# A minibinder for an Acinetobacter tlde1 domain-containing protein

Target sequence: MIIKDAQTKEVITIRNVFTGGGADASGKVDFYGNALPKGSYYITENPRADGDQSWYGLLAIDEKIDDSHHIGAGFYRSGFRLHPGTISEGCVTVNKNALGGKNEWNKLDKFLKKAKTSEIEYEDKWYRRNKQLKLYGILVVK

Starting design: SRRERRRLRFLIEAYAEAVLETPDGDESATARLFRRRAARRPGEVLSVDDRAAIFRLLARRFPVVIVLESN

A model of the two together, with the target as the first chain:
Amino acid sequence: MIIKDAQTKEVITIRNVFTGGGADASGKVDFYGNALPKGSYYITENPRADGDQSWYGLLAIDEKIDDSHHIGAGFYRSGFRLHPGTISEGCVTVNKNALGGKNEWNKLDKFLKKAKTSEIEYEDKWYRRNKQLKLYGILVVK
Amino acid sequence: SRRERRRLRFLIEAYAEAVLETPDGDESATARLFRRRAARRPGEVLSVDDRAAIFRLLARRFPVVIVLESN
Repeated sequence: MIIKDAQTKEVITIRNVFTGGGADASGKVDFYGNALPKGSYYITENPRADGDQSWYGLLAIDEKIDDSHHIGAGFYRSGFRLHPGTISEGCVTVNKNALGGKNEWNKLDKFLKKAKTSEIEYEDKWYRRNKQLKLYGILVVK
Repeated sequence: SRRERRRLRFLIEAYAEAVLETPDGDESATARLFRRRAARRPGEVLSVDDRAAIFRLLARRFPVVIVLESN
């Protein structure tokens, strides 16, 4: 996974990233076929206040800034995050069980935390209100 | 409006692709590629200066661009 800061020109590579799978104790990943859909996503702070605030939101760039993603034919998914772990049901997950996996997450987290951020207006459909979320950038799934 | 949101989405995607598809540290190449891609939108006429200003705003708002190759 290649990460660029377009302002500082800094570039890092994060290894041992997977989406839609589970990692065993050896760090081997079995893929489930539910990977994050191809497309573009805002990288934000976690939009759920009751969620893990060390995780990042991945909000699909579509007609509405919320936690939902339409995948065609009337289907949609929600709750995509960028996080460290061993299980992904569509999140972008840095494999904690891979060699150096905790260090890879710390590199990614540090890179994002030092970026010059802005804000994006987010629609919380549970409370029917808008709120400002910290915005880090864009993630493209190819 | 709906049309404005689609316009913004198109520009954001053009920006992200320009950052990802140009050599590291070559801001001039990135800005040129963005300006070329932003001009490809049908029915819209943006000047070179307008596209350059939009690029600077997008780079300020979206500093980090990540690419994930799905597998």

All structures and outcomes here are computational predictions, and none has been checked by experiment.

## The binder's strand and its approaches

The first variant, S70A, performed about like the starting design in silico. Near the binder's C-terminus, S70 had hydrogen-bonded to the backbone of target K142 through both its main chain and its side chain. Alanine kept only the main-chain bond, so the hydroxyl appeared dispensable. The starting design remained the baseline, the best design so far.

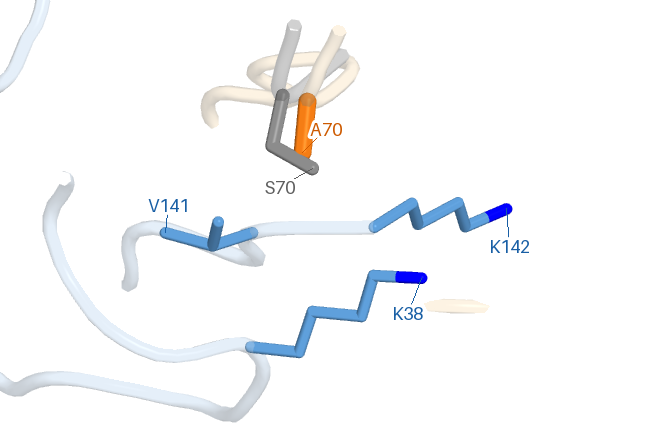
Binder swap S70A beside target K38, V141 and K142, with the old side chain gray, the new one orange and the target blue. Only one of the repeated predictions is pictured each time, with dashes for its possible hydrogen bonds; some don't hold up in repeat predictions, and the text doesn't count them.

Swapping R9N, V64Q and V65Y together had a negative predicted effect, and no reliable complex emerged. R9, in the binder's first helix, had rested on target I61. In the binder's strand, V64 had packed against target F111 and L112, while V65 paired with the backbone of target K4. Polar glutamine probably suited that hydrophobic site poorly, though any of the swaps could have been responsible.

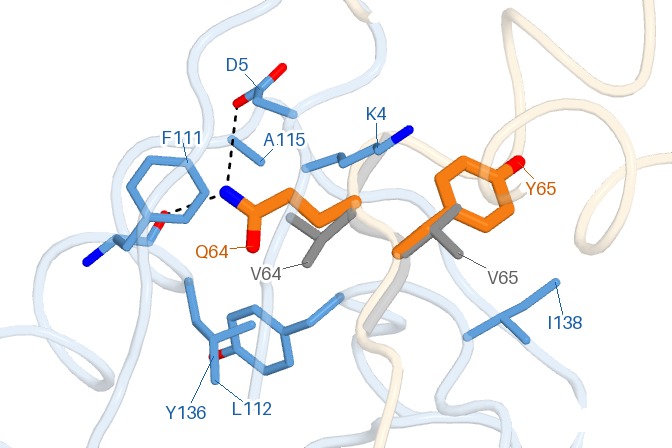
V64Q and V65Y among target K4, F111, L112, Y136 and I138.

R61L, in the binder's third helix, left the prediction essentially unchanged and was not kept. Leucine preserved the main-chain hydrogen bond to target S118 but gave up arginine's bond to the target E119 backbone and its packing on target L135. Those side-chain contacts seemed to contribute little.

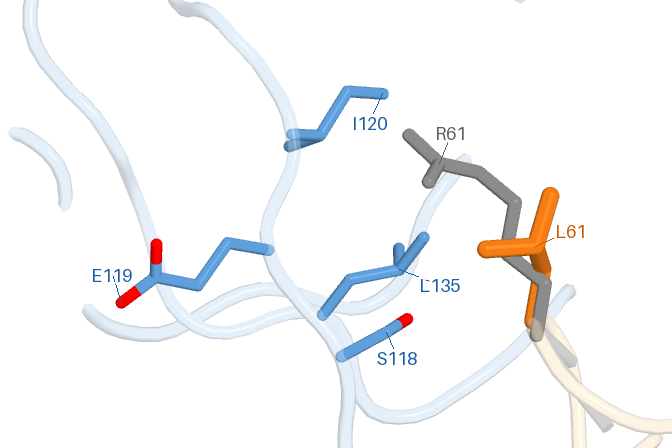
R61L near target S118, E119 and L135.

The variant with Y15T, R60Q and R61A underperformed severely in silico, without a dependable binding mode. Binder Y15 had packed on target I138, whereas R60 only grazed target Q7. Since position 61 had already tolerated leucine, loss of the tyrosine ring was a reasonable suspect, but the swaps were not separated.

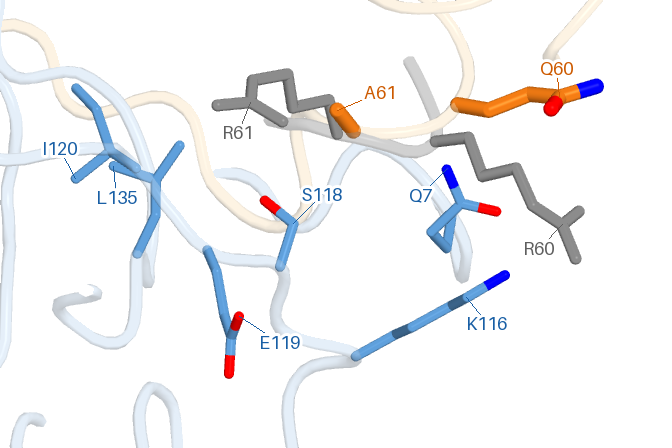
R60Q and R61A near target Q7, S118, E119 and L135.

For L68P, the predicted effect was negative, and the binder could not be placed with confidence. Its L68 had packed on target M1 and V92 and paired with the backbone of target V140 and K142. Proline has no amide hydrogen to donate and distorts strands, so it probably disrupted that pairing as well as the packing.

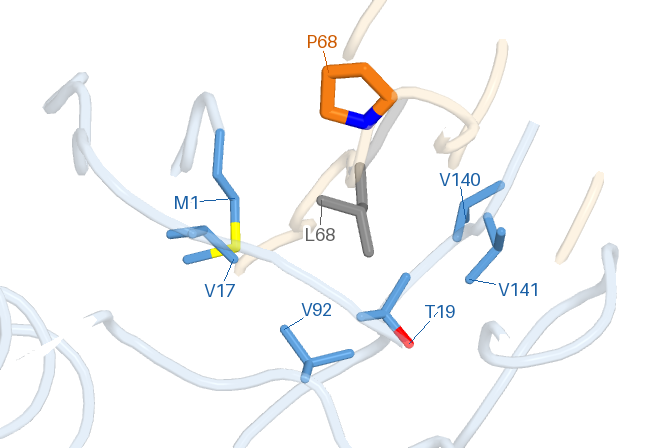
L68P beside target M1, V92, V140 and V141.

## The first helix and neighboring contacts

R5V outperformed the baseline by a wide margin in silico. Binder R5 had lain against target E63 and hydrogen-bonded to its backbone; valine packed on both D62 and E63 of that loop. Nearby, binder L8 gained packing on target I61, while R2 and R9 gained hydrogen bonds to the loop. A compact side chain may have let the helix settle better against the target, despite removing a positive charge from an acidic neighborhood. This variant became the baseline.

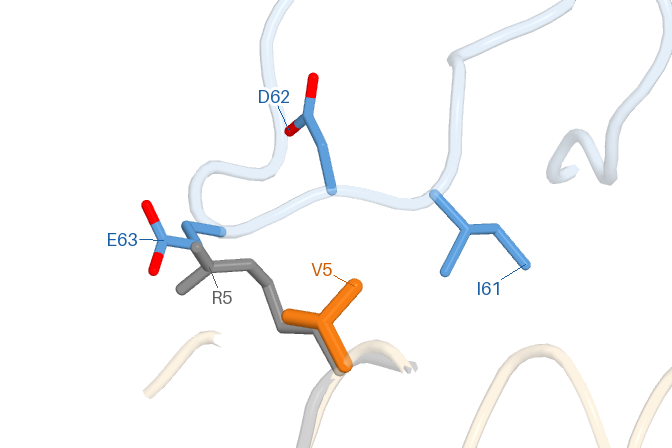
R5V at target I61, D62 and E63, with the old binder overlaid on the new pose.

Combining the reversal V5R with R35A and A59I gave a negative predicted effect. The restored arginine formed a salt bridge with target E123, but binder L8 lost target I61 and binder Y15 lost target I138. Position 35 made no stable target contact with either residue, and binder I59 added packing on target A6 and Q7. Given the previous result, the reversal was the likeliest cause.

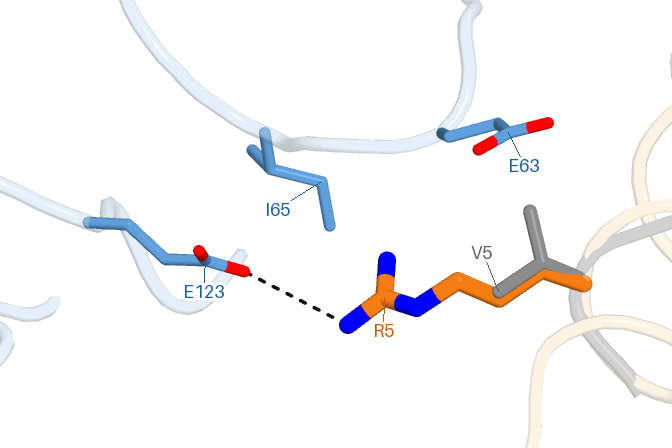
V5R near target E63, I65 and E123, with the old binder overlaid on the new pose.

A variant carrying V19I, A59F and E69R also underperformed in silico. Binder I19 kept valine's contacts with target K4 and A6, and F59 added packing on target A6 and Q7. However, R69 put a positive charge close to target K142, and binder E27 lost its salt bridge with target K9. Repulsion may have outweighed the added packing, although no swap was isolated.

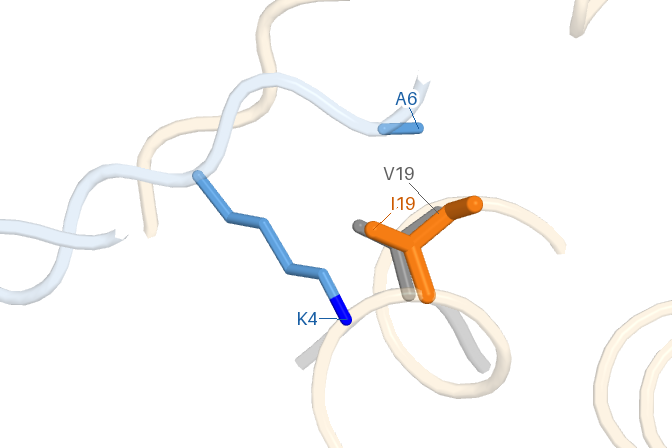
V19I against target K4 and A6.

With T22Q, F62L and V67I, the predicted effect was positive. Binder L62, in the loop before the strand, covered the same target patch as phenylalanine: Y42, L135, G137 and I138. Binder I67 still packed on target K142, and Q22, like threonine, hardly reached target K4. Elsewhere, binder R2 and R9 gained salt bridges with target D62, while D24 lost one with target K4. The local contacts did not reveal which swap helped, and all three joined R5V in the baseline.

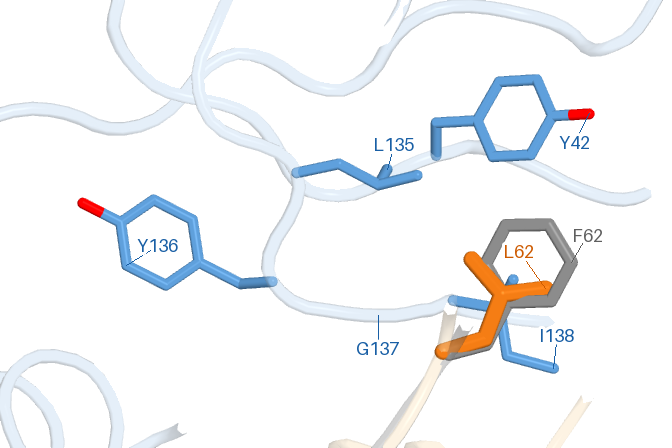
F62L over target Y42, L135, G137 and I138.

## Packing along the strand

S70L was roughly neutral in silico and was not adopted. Binder L70 kept the main-chain bond to target K142 and traded packing on target K38 for V141. Neighboring binder L68, however, lost contact with target M1, V92 and L139, so the new packing may merely have offset the old.

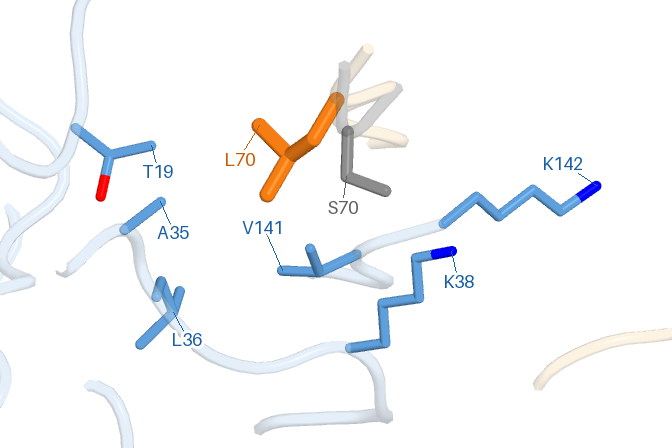
S70L near target K38, V141 and K142.

Together, L62F, P63L and L68I had a strongly negative predicted effect. Binder F62 and I68 touched the same target residues as the leucines they replaced. Binder L63 retained its backbone bond with target A6 but exchanged proline's packing on target Y136 for K116 and T117. That was the clearest local change, though this variant alone could not establish the cause.

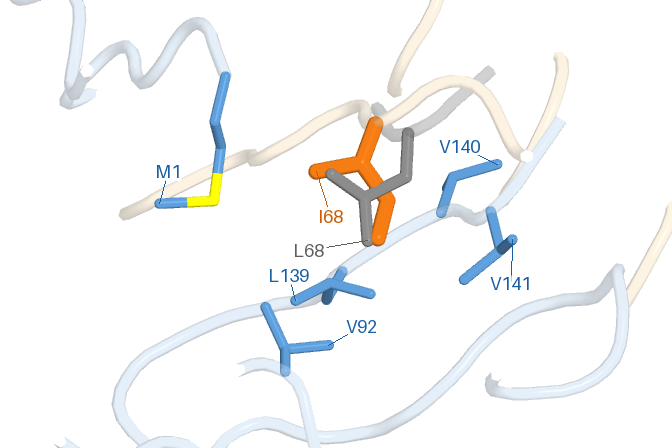
L68I among target M1, V92, L139, V140 and V141.

The combination I12V, L62Q and I66A fell far short of the baseline in silico. Binder V12 lost target I138 while picking up S40, and Q62 retained only I138 from leucine's target patch. Binder A66 maintained the strand's hydrogen bonds but no longer reached target I43. Each swap reduced hydrophobic bulk, suggesting that backbone pairing could not compensate for poorly covered nonpolar surfaces.

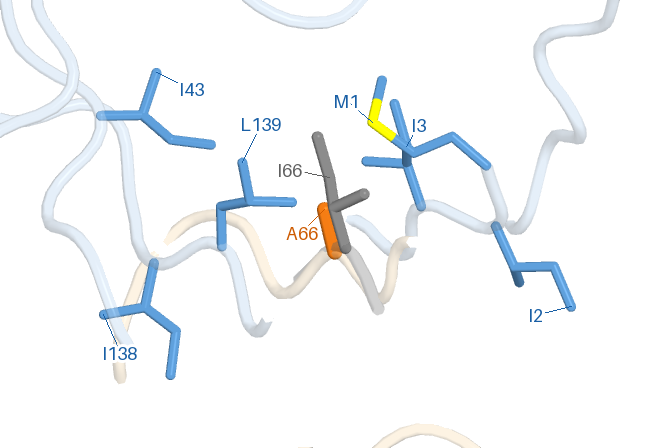
I66A among target M1, I3, I43 and L139.

## Around target K4 and the loop at I61

On its own, L20Q produced a large negative predicted effect. At the end of the binder's first helix, leucine had packed against target K4, whereas glutamine only brushed target I2 and K4. Binder Y15 also lost target I138. Lysine has a long hydrocarbon stem, and leucine probably covered it better than a polar side chain could.

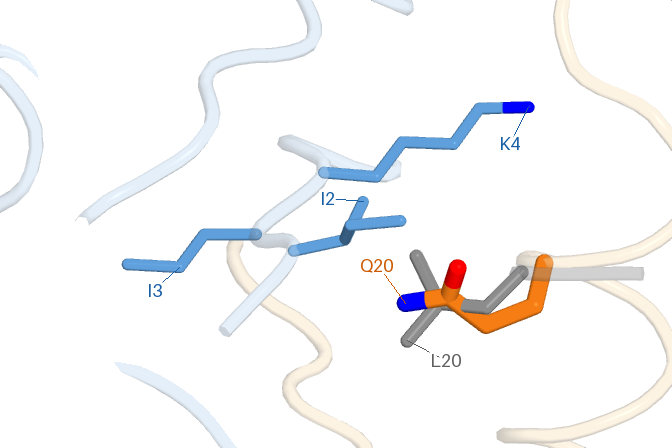
L20Q beside target I2, I3 and K4.

L20E, A59Q and V64F together underperformed drastically in silico and yielded no trustworthy complex. Glutamate again put a polar group at binder position 20, and its potential attraction to target K4 did not rescue the variant. Phenylalanine may also have crowded the site where binder V64 met target F111 and L112. Binder A59 had bonded to target Q7 through its main chain, leaving the role of Q59 unclear.

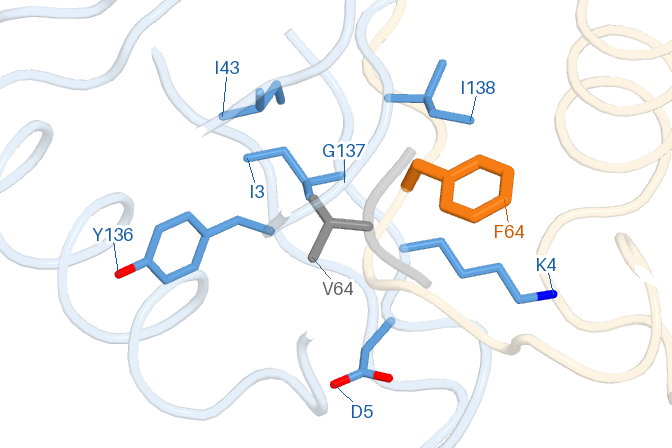
V64F among target I3, D5, I43, Y136 and I138.

The predicted effect of V5H, L8H and V19M was sharply negative, again with no credible placement of the binder. Its V5 and L8 had packed along target I61, D62 and E63, and its V19 on target K4 and A6. Polar, rigid histidine rings plausibly fitted the loop less well than aliphatic side chains, though a contribution from methionine could not be excluded.

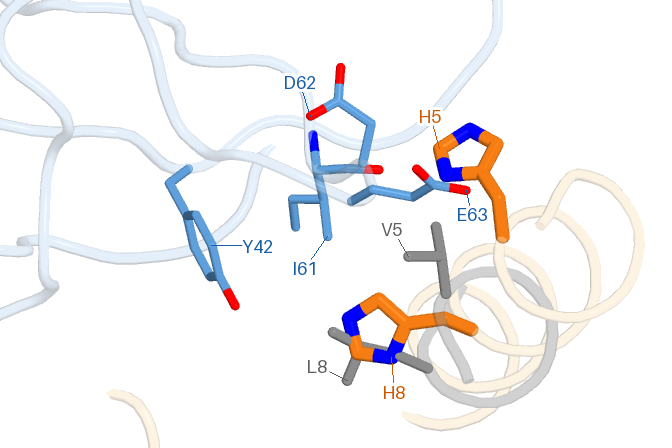
V5H and L8H facing target Y42, I61, D62 and E63.

## The strand's ends and the third helix

P63L alone underperformed the baseline heavily in silico, showing that it could have accounted for the earlier result with L62F and L68I. Binder L63 kept the bond with target A6 and the packing on Q7, but again touched target K116 in place of Y136. Proline probably both fitted this spot and restrained the backbone where the binder's strand began.

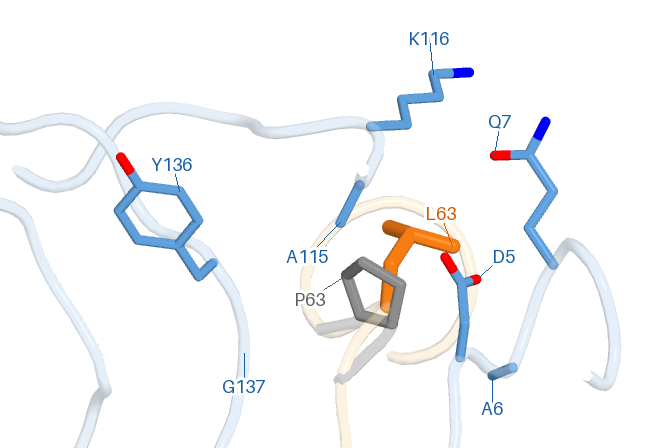
P63L near target A6, Q7, K116 and Y136.

For V19I, L20W and L68H, the predicted effect was strongly negative, and the binder shifted on the target. Binder I19 retained its packing, and W20 spread over target I2, I3 and K4. Binder H68, however, lost leucine's hydrophobic contacts and its backbone pairing with target V140 and K142. Detachment of this end of the strand was a plausible cause, although the bulky tryptophan may have contributed to the shift.

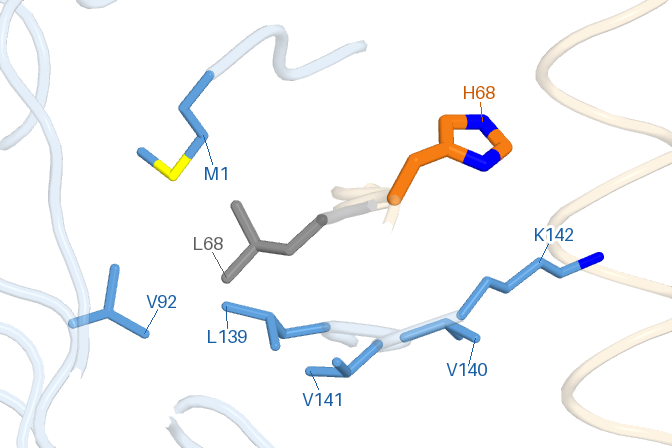
L68H near target M1, V92, L139, V140, V141 and K142.

A52R made no appreciable difference in silico and was not retained. Neither residue at this position in the binder's third helix made lasting contact with the target. Binder R2 lost its salt bridges with target D62 and E63 without an evident penalty, suggesting that they were not essential.

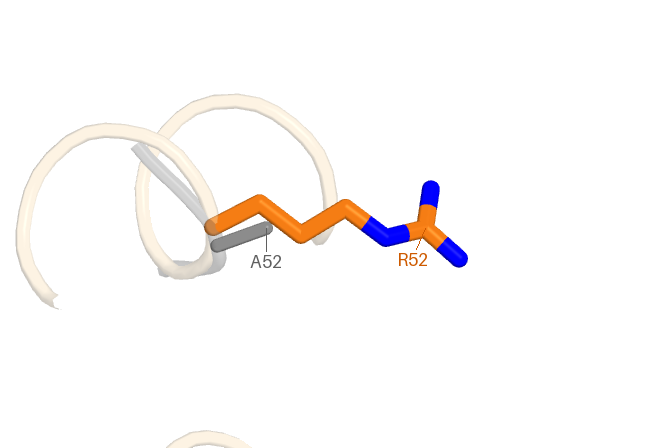
A52R, with no target residue close enough to be drawn.

## The resulting interface

The best design carried R5V, T22Q, F62L and V67I. It far outperformed the starting design in silico, and its interface was predicted with confidence.

Final design: SRREVRRLRFLIEAYAEAVLEQPDGDESATARLFRRRAARRPGEVLSVDDRAAIFRLLARRLPVVIILESN

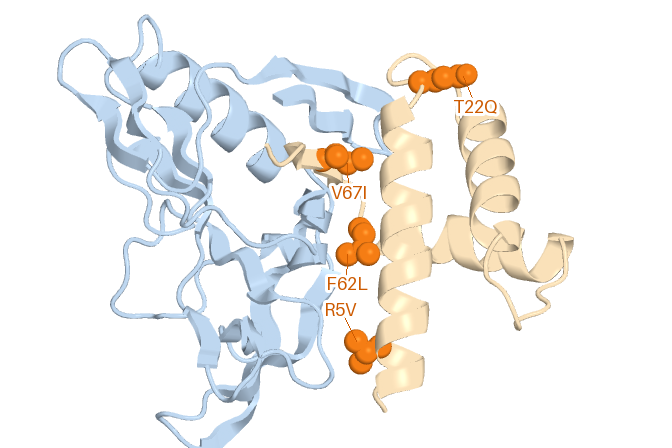
The final complex, with the target pale blue, the binder pale orange and the side chains that differ from the start as orange spheres.

The predictions favored a binder strand paired with the target backbone at K4 and along Y136 to K142, with aliphatic side chains anchoring it. Binder V64 lay on target F111 and L112, I66 on M1, I3, I43 and L139, and L68 on M1, V92, L139 and V141. At the strand's entrance, proline was preferred to leucine at binder position 63, and a sizable hydrophobic residue at 62 covered target Y42, L135 and I138.

Along the binder's first helix, the predictions favored compact valine at 5 against the target's acidic loop and leucine at 20 against target K4. Between them, nonpolar L8, I12 and Y15 covered target I61 and I138, though their individual importance was not isolated. Binder positions 52, 61 and 70 tolerated the single swaps tried.

The clearest things to avoid were arginine at binder position 5, glutamine at 20, leucine at 63 and proline at 68. Combined swaps also argued against shrinking the hydrophobic anchors, making them polar, or placing a positive charge beside target K142. Overall, the predictions favored close nonpolar fit and intact strand pairing over additional salt bridges.